# Tuning a nanobody against an ArnR1-like protein

Our target is an ArnR1-like winged helix-turn-helix domain-containing protein from Myxococcota.

Target sequence: MNGFADTQALPLLRLIVELRDADIPSNAVYLAAVSEYDHDAIDACLALLEAEQLICWSARGEQWTPTLRGLAIALNLPSFELGKPSFASSSSVKVA

Starting nanobody, numbered sequentially along its chain: QVKLQESGGGLVQPGGSLRLSCASSVPIRKILATGWYRQAPGKQRELVAGITLVGITRYADSVKGRFTISRDDAKNTVFLQMNSLTTEDTAVYYCNAGTPSGTDIEDYWGQGTQVTVSS

Predicted complex (target, then binder):
Amino acid sequence: MNGFADTQALPLLRLIVELRDADIPSNAVYLAAVSEYDHDAIDACLALLEAEQLICWSARGEQWTPTLRGLAIALNLPSFELGKPSFASSSSVKVA
Amino acid sequence: QVKLQESGGGLVQPGGSLRLSCASSVPIRKILATGWYRQAPGKQRELVAGITLVGITRYADSVKGRFTISRDDAKNTVFLQMNSLTTEDTAVYYCNAGTPSGTDIEDYWGQGTQVTVSS
């Protein structure tokens, strides 16, 4: 989950949890509509989150839903600006 | 079915200010994006400002720094504060809401409110 998830995928995970709390389905169209992600970034991030088993597709709800592991990770993330891909660079966090 | 009601339009002198309001019949925390478009005579309707469910704001280049969009979830209302108005801002201003509809987004529009900037 480390480097590739820190820049864009984890802020999208947080957004998916926020839409779930608002009873809005997390599909690519709605995620793009509420955020600064473009569709290519969303597709790439969804693929990464699914591969890490942080989200799964609900065919019945036609939406992405967080797994229990995804919820646990999302609740322990640092603050992000919701709907913005994080610029916590693909490199490591800088020490002050 | 979402109903949108604009208010706050009118006649104002150049350099003046107006605040537009758009009241929604449904909770705005359930709307993907709300915003303001405007249409001057002979021109296409253009986006002025938008705000998403999570607070992302967008502005037309012509209004950046002068206009501010905001929302008040408790009042189910979106506001457009318009400062430093010029005659180029004269138009009918429409409130828009994009809502979930199946797997698509359905747009709802208000009836519009006239803003006229003239000495």

Every structure and outcome here is a computational prediction, and none comes from an assay.

## 1. Leu32→Pro/Thr52→Gln/Thr103→Lys

We begin with a substitution in each of the nanobody's binding loops. Leu32, in CDR1, rests against target Ile24, Tyr30 and Val34. Thr52, in CDR2, touches that valine and hydrogen-bonds to its backbone, while Thr103, in CDR3, only grazes the target.

Predicted binding is far weaker, with no reliable pose. Proline may distort its loop, or glutamine may crowd the interface, but we cannot separate the effects.

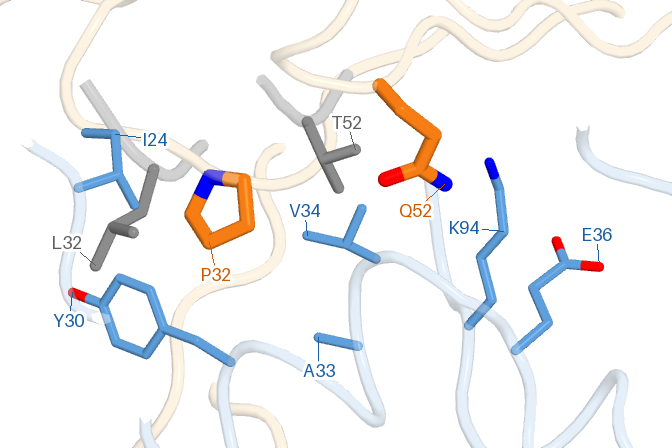
Leu32→Pro/Thr52→Gln near target Ile24, Tyr30 and Val34, with old side chains gray, new ones orange and target residues blue. The close-ups each come from a single predicted structure, whose polar contacts are dashed; a bond that most other predictions lack is treated as absent in the text.

## 2. Ile28→Leu/Thr99→Val/Ser101→Gly

Back on the starting nanobody, Ile28 and Thr99 make no lasting contact, and Ser101 hydrogen-bonds through its backbone to target Tyr30.

Computed binding hardly moves, so we keep the start. Gly101 retains the bond, which needs no side chain, although binder Lys30 loses its salt bridge to target Asp23.

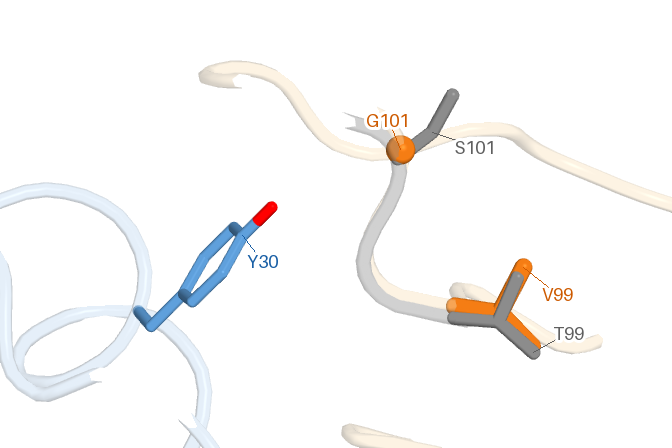
Thr99→Val/Ser101→Gly with target Tyr30.

## 3. Thr103→Gly

Now take Thr103 alone, which brushes target Asn27, Val29, Tyr30 and Glu62.

Predicted binding is stronger, and this becomes the current lead. The backbone of Gly103 hydrogen-bonds to target Tyr30, replacing a bond from binder Gly102. Glycine's flexibility probably lets the loop settle more comfortably around the tyrosine.

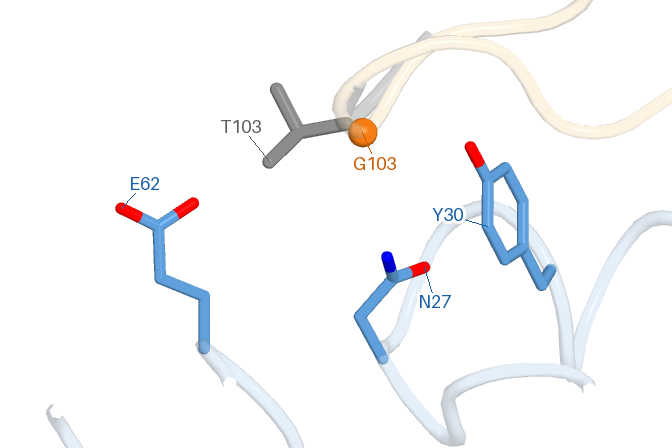
Thr103→Gly with target Asn27, Tyr30 and Glu62.

## 4. Arg29→Ile/Ile56→His/Gly103→Phe

In CDR1, Arg29 skims target Ala22 and Ile24. In CDR2, Ile56 lies against target Glu36, Gly83 and Lys84, and Gly103 makes the bond we just saw.

Computed binding goes down sharply, and no convincing complex forms. Losing the flexible glycine is one plausible cause, and losing isoleucine's packing is another.

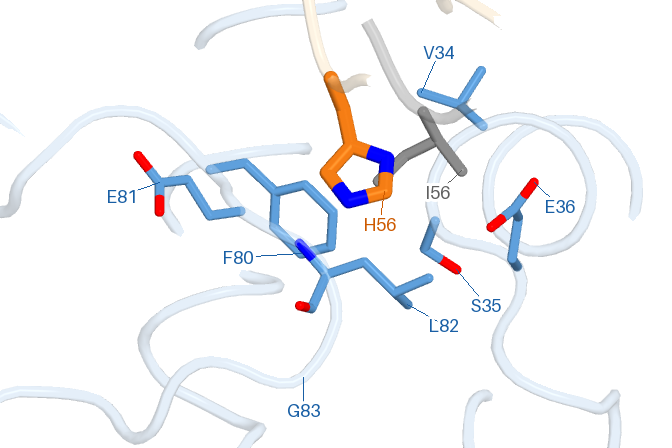
Ile56→His near target Glu36, Phe80 and Gly83.

## 5. Thr52→Glu

What about a longer, charged side chain where Thr52 meets target Val34?

This is computed to be strongly unfavorable, leaving the nanobody without a dependable pose. Glutamate likely fits poorly so close to the target backbone, and it cannot donate a hydrogen bond as threonine can.

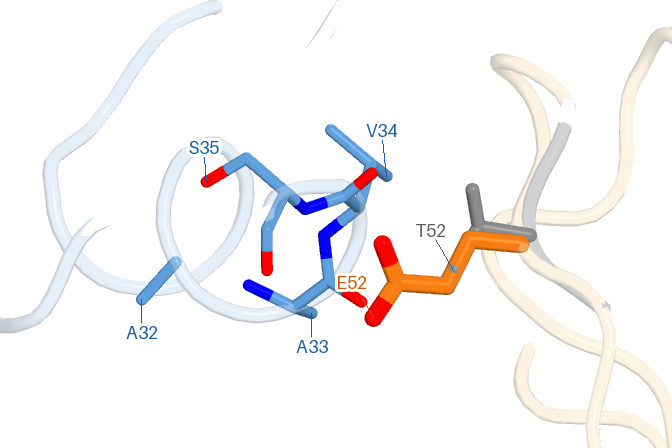
Thr52→Glu, laid onto the earlier pose, beside target Ala33, Val34 and Ser35.

## 6. Gly102→Tyr

Here we add an aromatic ring at Gly102, which has only glancing contact with target Tyr30.

Predicted binding is essentially unchanged, and the glycine stays. The new tyrosine makes the same faint contact, suggesting there is room here but little to grip.

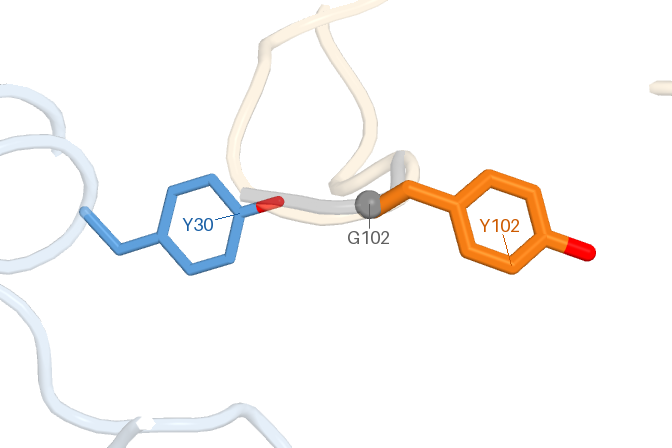
Gly102→Tyr beside target Tyr30.

## 7. Asp107→Gln

This substitution removes a negative charge from CDR3, at a residue with no persistent target contact.

Computed binding goes up, and Gln107 joins the current lead. It makes no stable contact either, so the contacts don't explain the gain. An effect on loop shape or long-range electrostatics is possible.

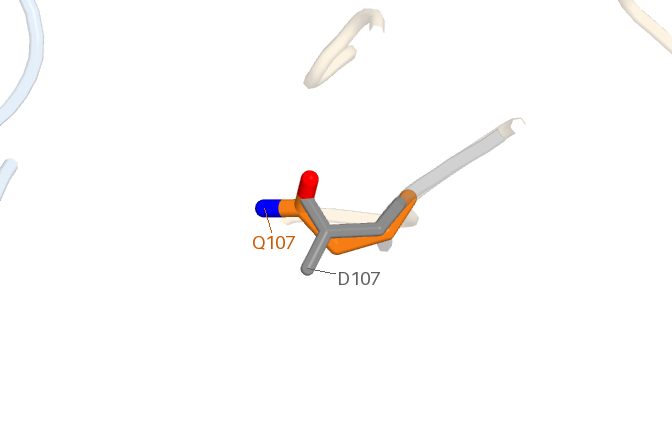
Asp107→Gln, with the old binder laid onto the new pose and no target residue near enough to draw.

## 8. Leu53→Gly/Pro100→Leu/Gly103→Ser

The nanobody's Leu53 sits against target Ile24 and Val34. Its Pro100 leans on target Tyr30, the ring to which Gly103 hydrogen-bonds.

Together these substitutions are expected to hurt badly, and the pose becomes uncertain. They may strip hydrophobic contact from CDR2 while reshaping CDR3, though we can blame no single one.

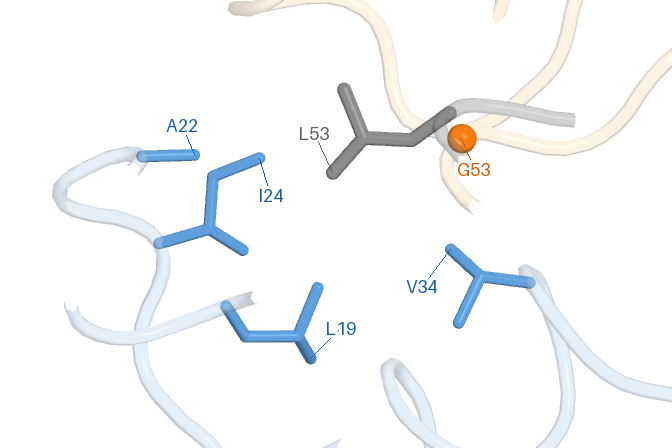
Leu53→Gly, laid onto the earlier pose, near target Leu19, Ile24 and Val34.

## 9. Ala33→Glu/Gly55→Ser/Asp104→Gly

Neither Ala33 in CDR1 nor Gly55 in CDR2 consistently touches the target. Asp104, in CDR3, bonds through its backbone to target Tyr30.

The combination is computed to be favorable, and we carry all three forward. Gly104 keeps the bond, Ser55 grazes target Glu81, and Glu33 has no steady partner.

Neighboring contacts adjust too. Binder Lys30 gains packing against target Ala22, and binder Val54 trades target Leu82 for Val34. Binder Ile56 trades target Gly83 for Phe80. A subtle reseating may explain the gain, but no substitution can claim it alone.

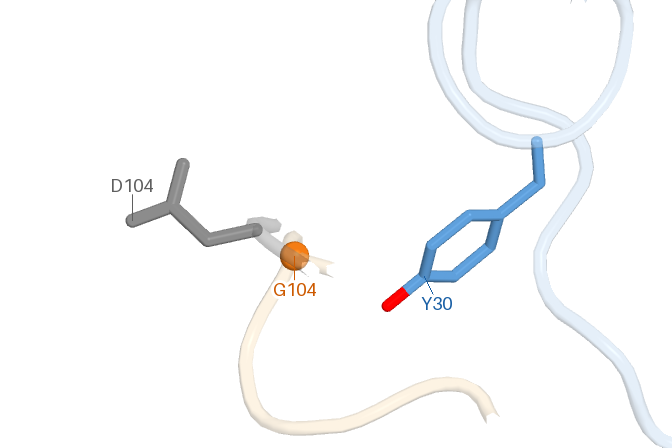
Asp104→Gly beside target Tyr30.

## 10. Leu32→Ala/Ile56→His/Gly104→Tyr

In the current lead, Leu32 spans target Ile24, Tyr30 and Val34, and Ile56 meets target Glu36, Phe80 and Lys84. Gly104 has its backbone bond to the same tyrosine.

Predicted binding is much weaker, with no trustworthy placement. Alanine may leave a hydrophobic gap. Histidine at 56 also appeared in design 4, but we have not seen it in isolation.

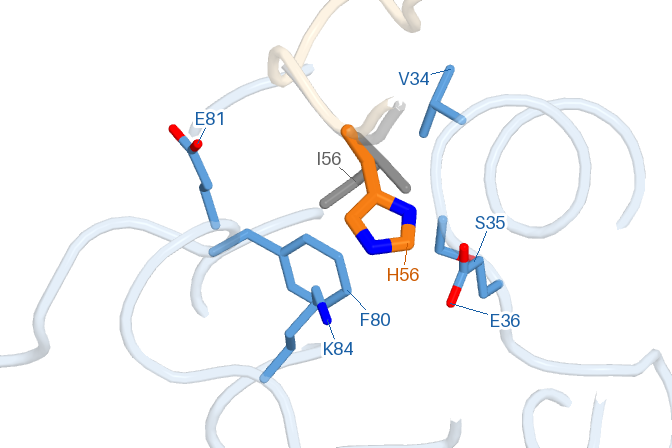
Ile56→His, laid onto the earlier pose, near target Glu36, Phe80 and Lys84.

## 11. Ile105→Arg

Next in CDR3 comes Ile105, which nestles against Val29 and Tyr30 on a target helix.

Computed binding goes down steeply. Arginine loses both contacts and merely brushes target Ala33. A long, charged chain is probably a poor match for this nonpolar patch.

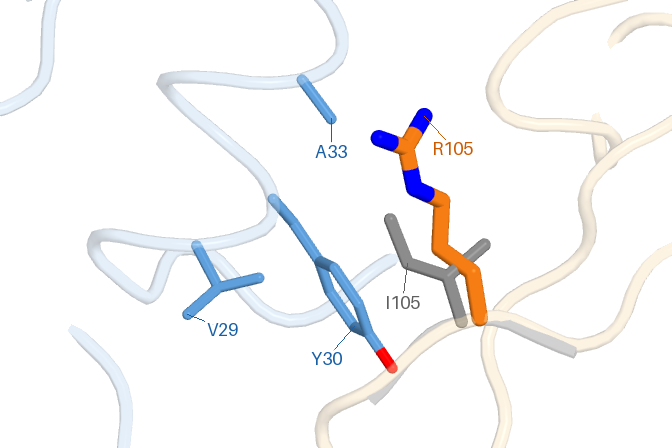
Ile105→Arg with target Val29, Tyr30 and Ala33.

## 12. Thr52→Val

We return to Thr52 and its hydrogen bond to the backbone of target Val34. Valine has nearly the same shape, with a methyl in place of the hydroxyl.

The swap is expected to hurt severely, and no clear pose emerges. Since size is preserved, we can infer that the hydroxyl matters.

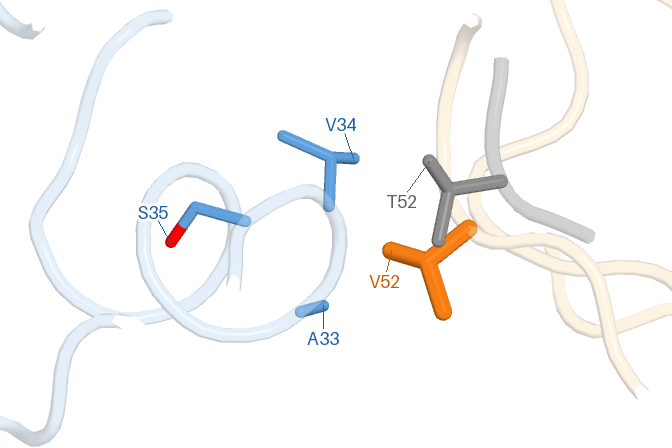
Thr52→Val, laid onto the earlier pose, beside target Ala33, Val34 and Ser35.

## 13. Thr52→Asp

Aspartate offers a short, polar side chain for that same contact with target Val34.

Predicted binding is again far weaker, and the placement is unreliable. Polarity alone seems insufficient: like glutamate and valine, aspartate lacks threonine's hydrogen-bond donor.

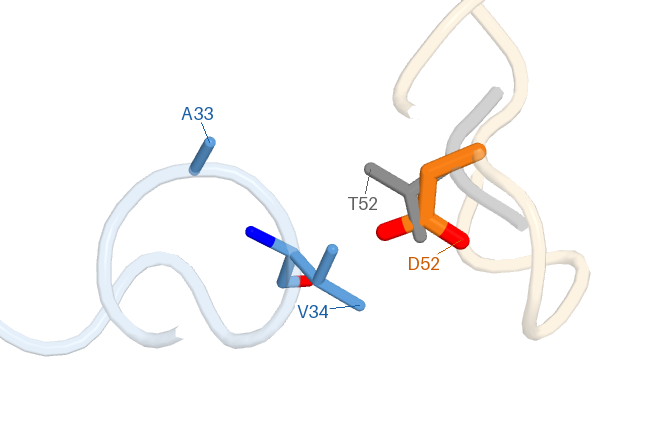
Thr52→Asp beside target Ala33 and Val34.

## 14. Leu53→Val

Next door we shorten Leu53, which now touches target Leu19 and Val34.

Computed binding stays about level, and we keep leucine. Valine contacts target Ile24 and Val34, while binder Lys30 loses its packing against target Ala22. This spot apparently accepts either hydrophobic shape.

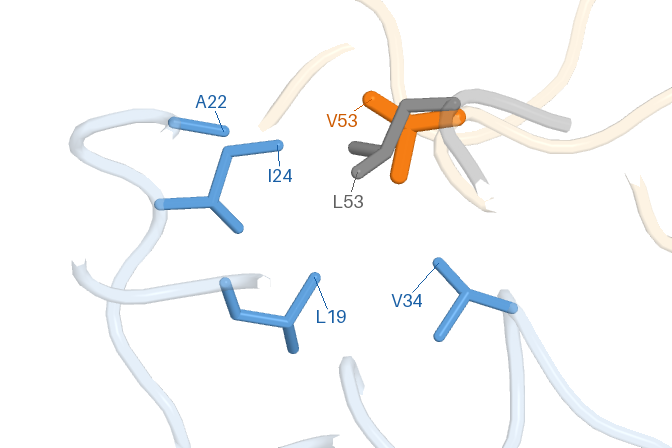
Leu53→Val among target Leu19, Ala22, Ile24 and Val34.

## 15. Val54→Leu

Now we make the opposite swap at Val54, which sits among target Leu15, Val34 and Phe80.

This is computed to be highly unfavorable. Leucine keeps those partners and adds target Glu18, but the pose shifts. Binder Thr52 loses its hydrogen bond, and binder Ile56 leaves target Glu36 and Lys84 for Leu82. The extra bulk likely pushes CDR2 out of position.

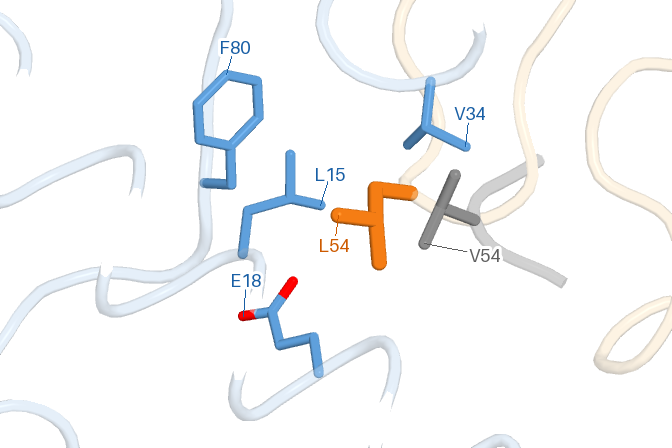
Val54→Leu among target Leu15, Glu18, Val34 and Phe80.

## 16. Ile105→Pro

Proline puts a rigid, nonpolar ring where Ile105 meets target Val29 and Tyr30.

Predicted binding is substantially weaker. Proline holds only the tyrosine, and binder Gly103 and Gly104 both lose their bonds to it. The constrained backbone probably bends the loop away from its preferred shape.

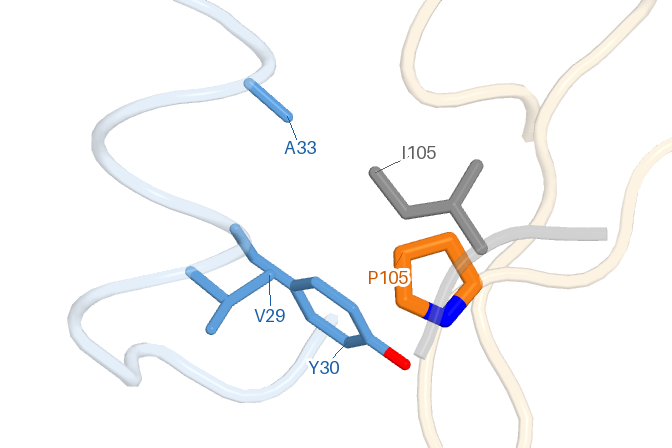
Ile105→Pro with target Val29, Tyr30 and Ala33.

## What this target wants

The best overall is design 9, carrying Ala33→Glu/Gly55→Ser/Thr103→Gly/Asp104→Gly/Asp107→Gln. Its predicted binding is far stronger than the start's, though confidence in the modelled interface is moderate.

Final sequence: QVKLQESGGGLVQPGGSLRLSCASSVPIRKILETGWYRQAPGKQRELVAGITLVSITRYADSVKGRFTISRDDAKNTVFLQMNSLTTEDTAVYYCNAGTPSGGGIEQYWGQGTQVTVSS

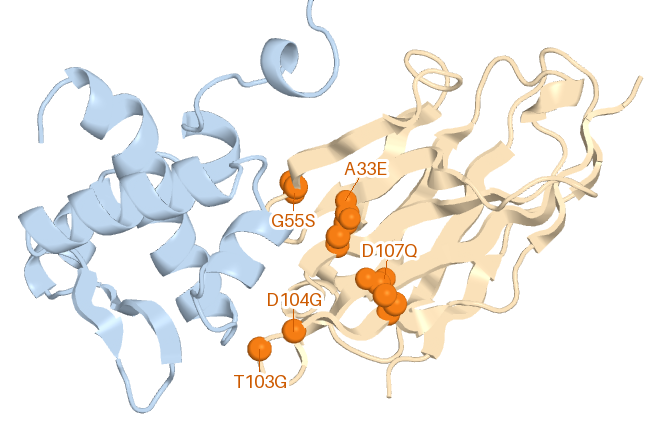
The final complex, with the target pale blue, the binder pale orange and side chains that differ from the start as orange spheres.

The predictions favor a binder organized around target Val34 and Tyr30. At the valine, they favor binder Thr52, apparently for its small size and hydroxyl. Around it, binder Leu32, Leu53, Val54 and Ile56 supply nonpolar packing, with leucine or valine acceptable at 53 and the smaller valine preferred at 54. Binder Lys30 adds a salt bridge to target Asp23, although one design loses it at no clear cost.

At the tyrosine, they favor a flexible CDR3 that offers backbone hydrogen bonds from Ser101, Gly103 and Gly104, flanked by nonpolar Pro100 and Ile105. Away from the contacts, glutamine is preferred to aspartate at binder position 107.

They argue against acidic residues or valine at binder position 52, extra bulk at 54, and arginine or proline at 105. As Leu54 suggests, a new contact is worth little if making it displaces the ones we already have.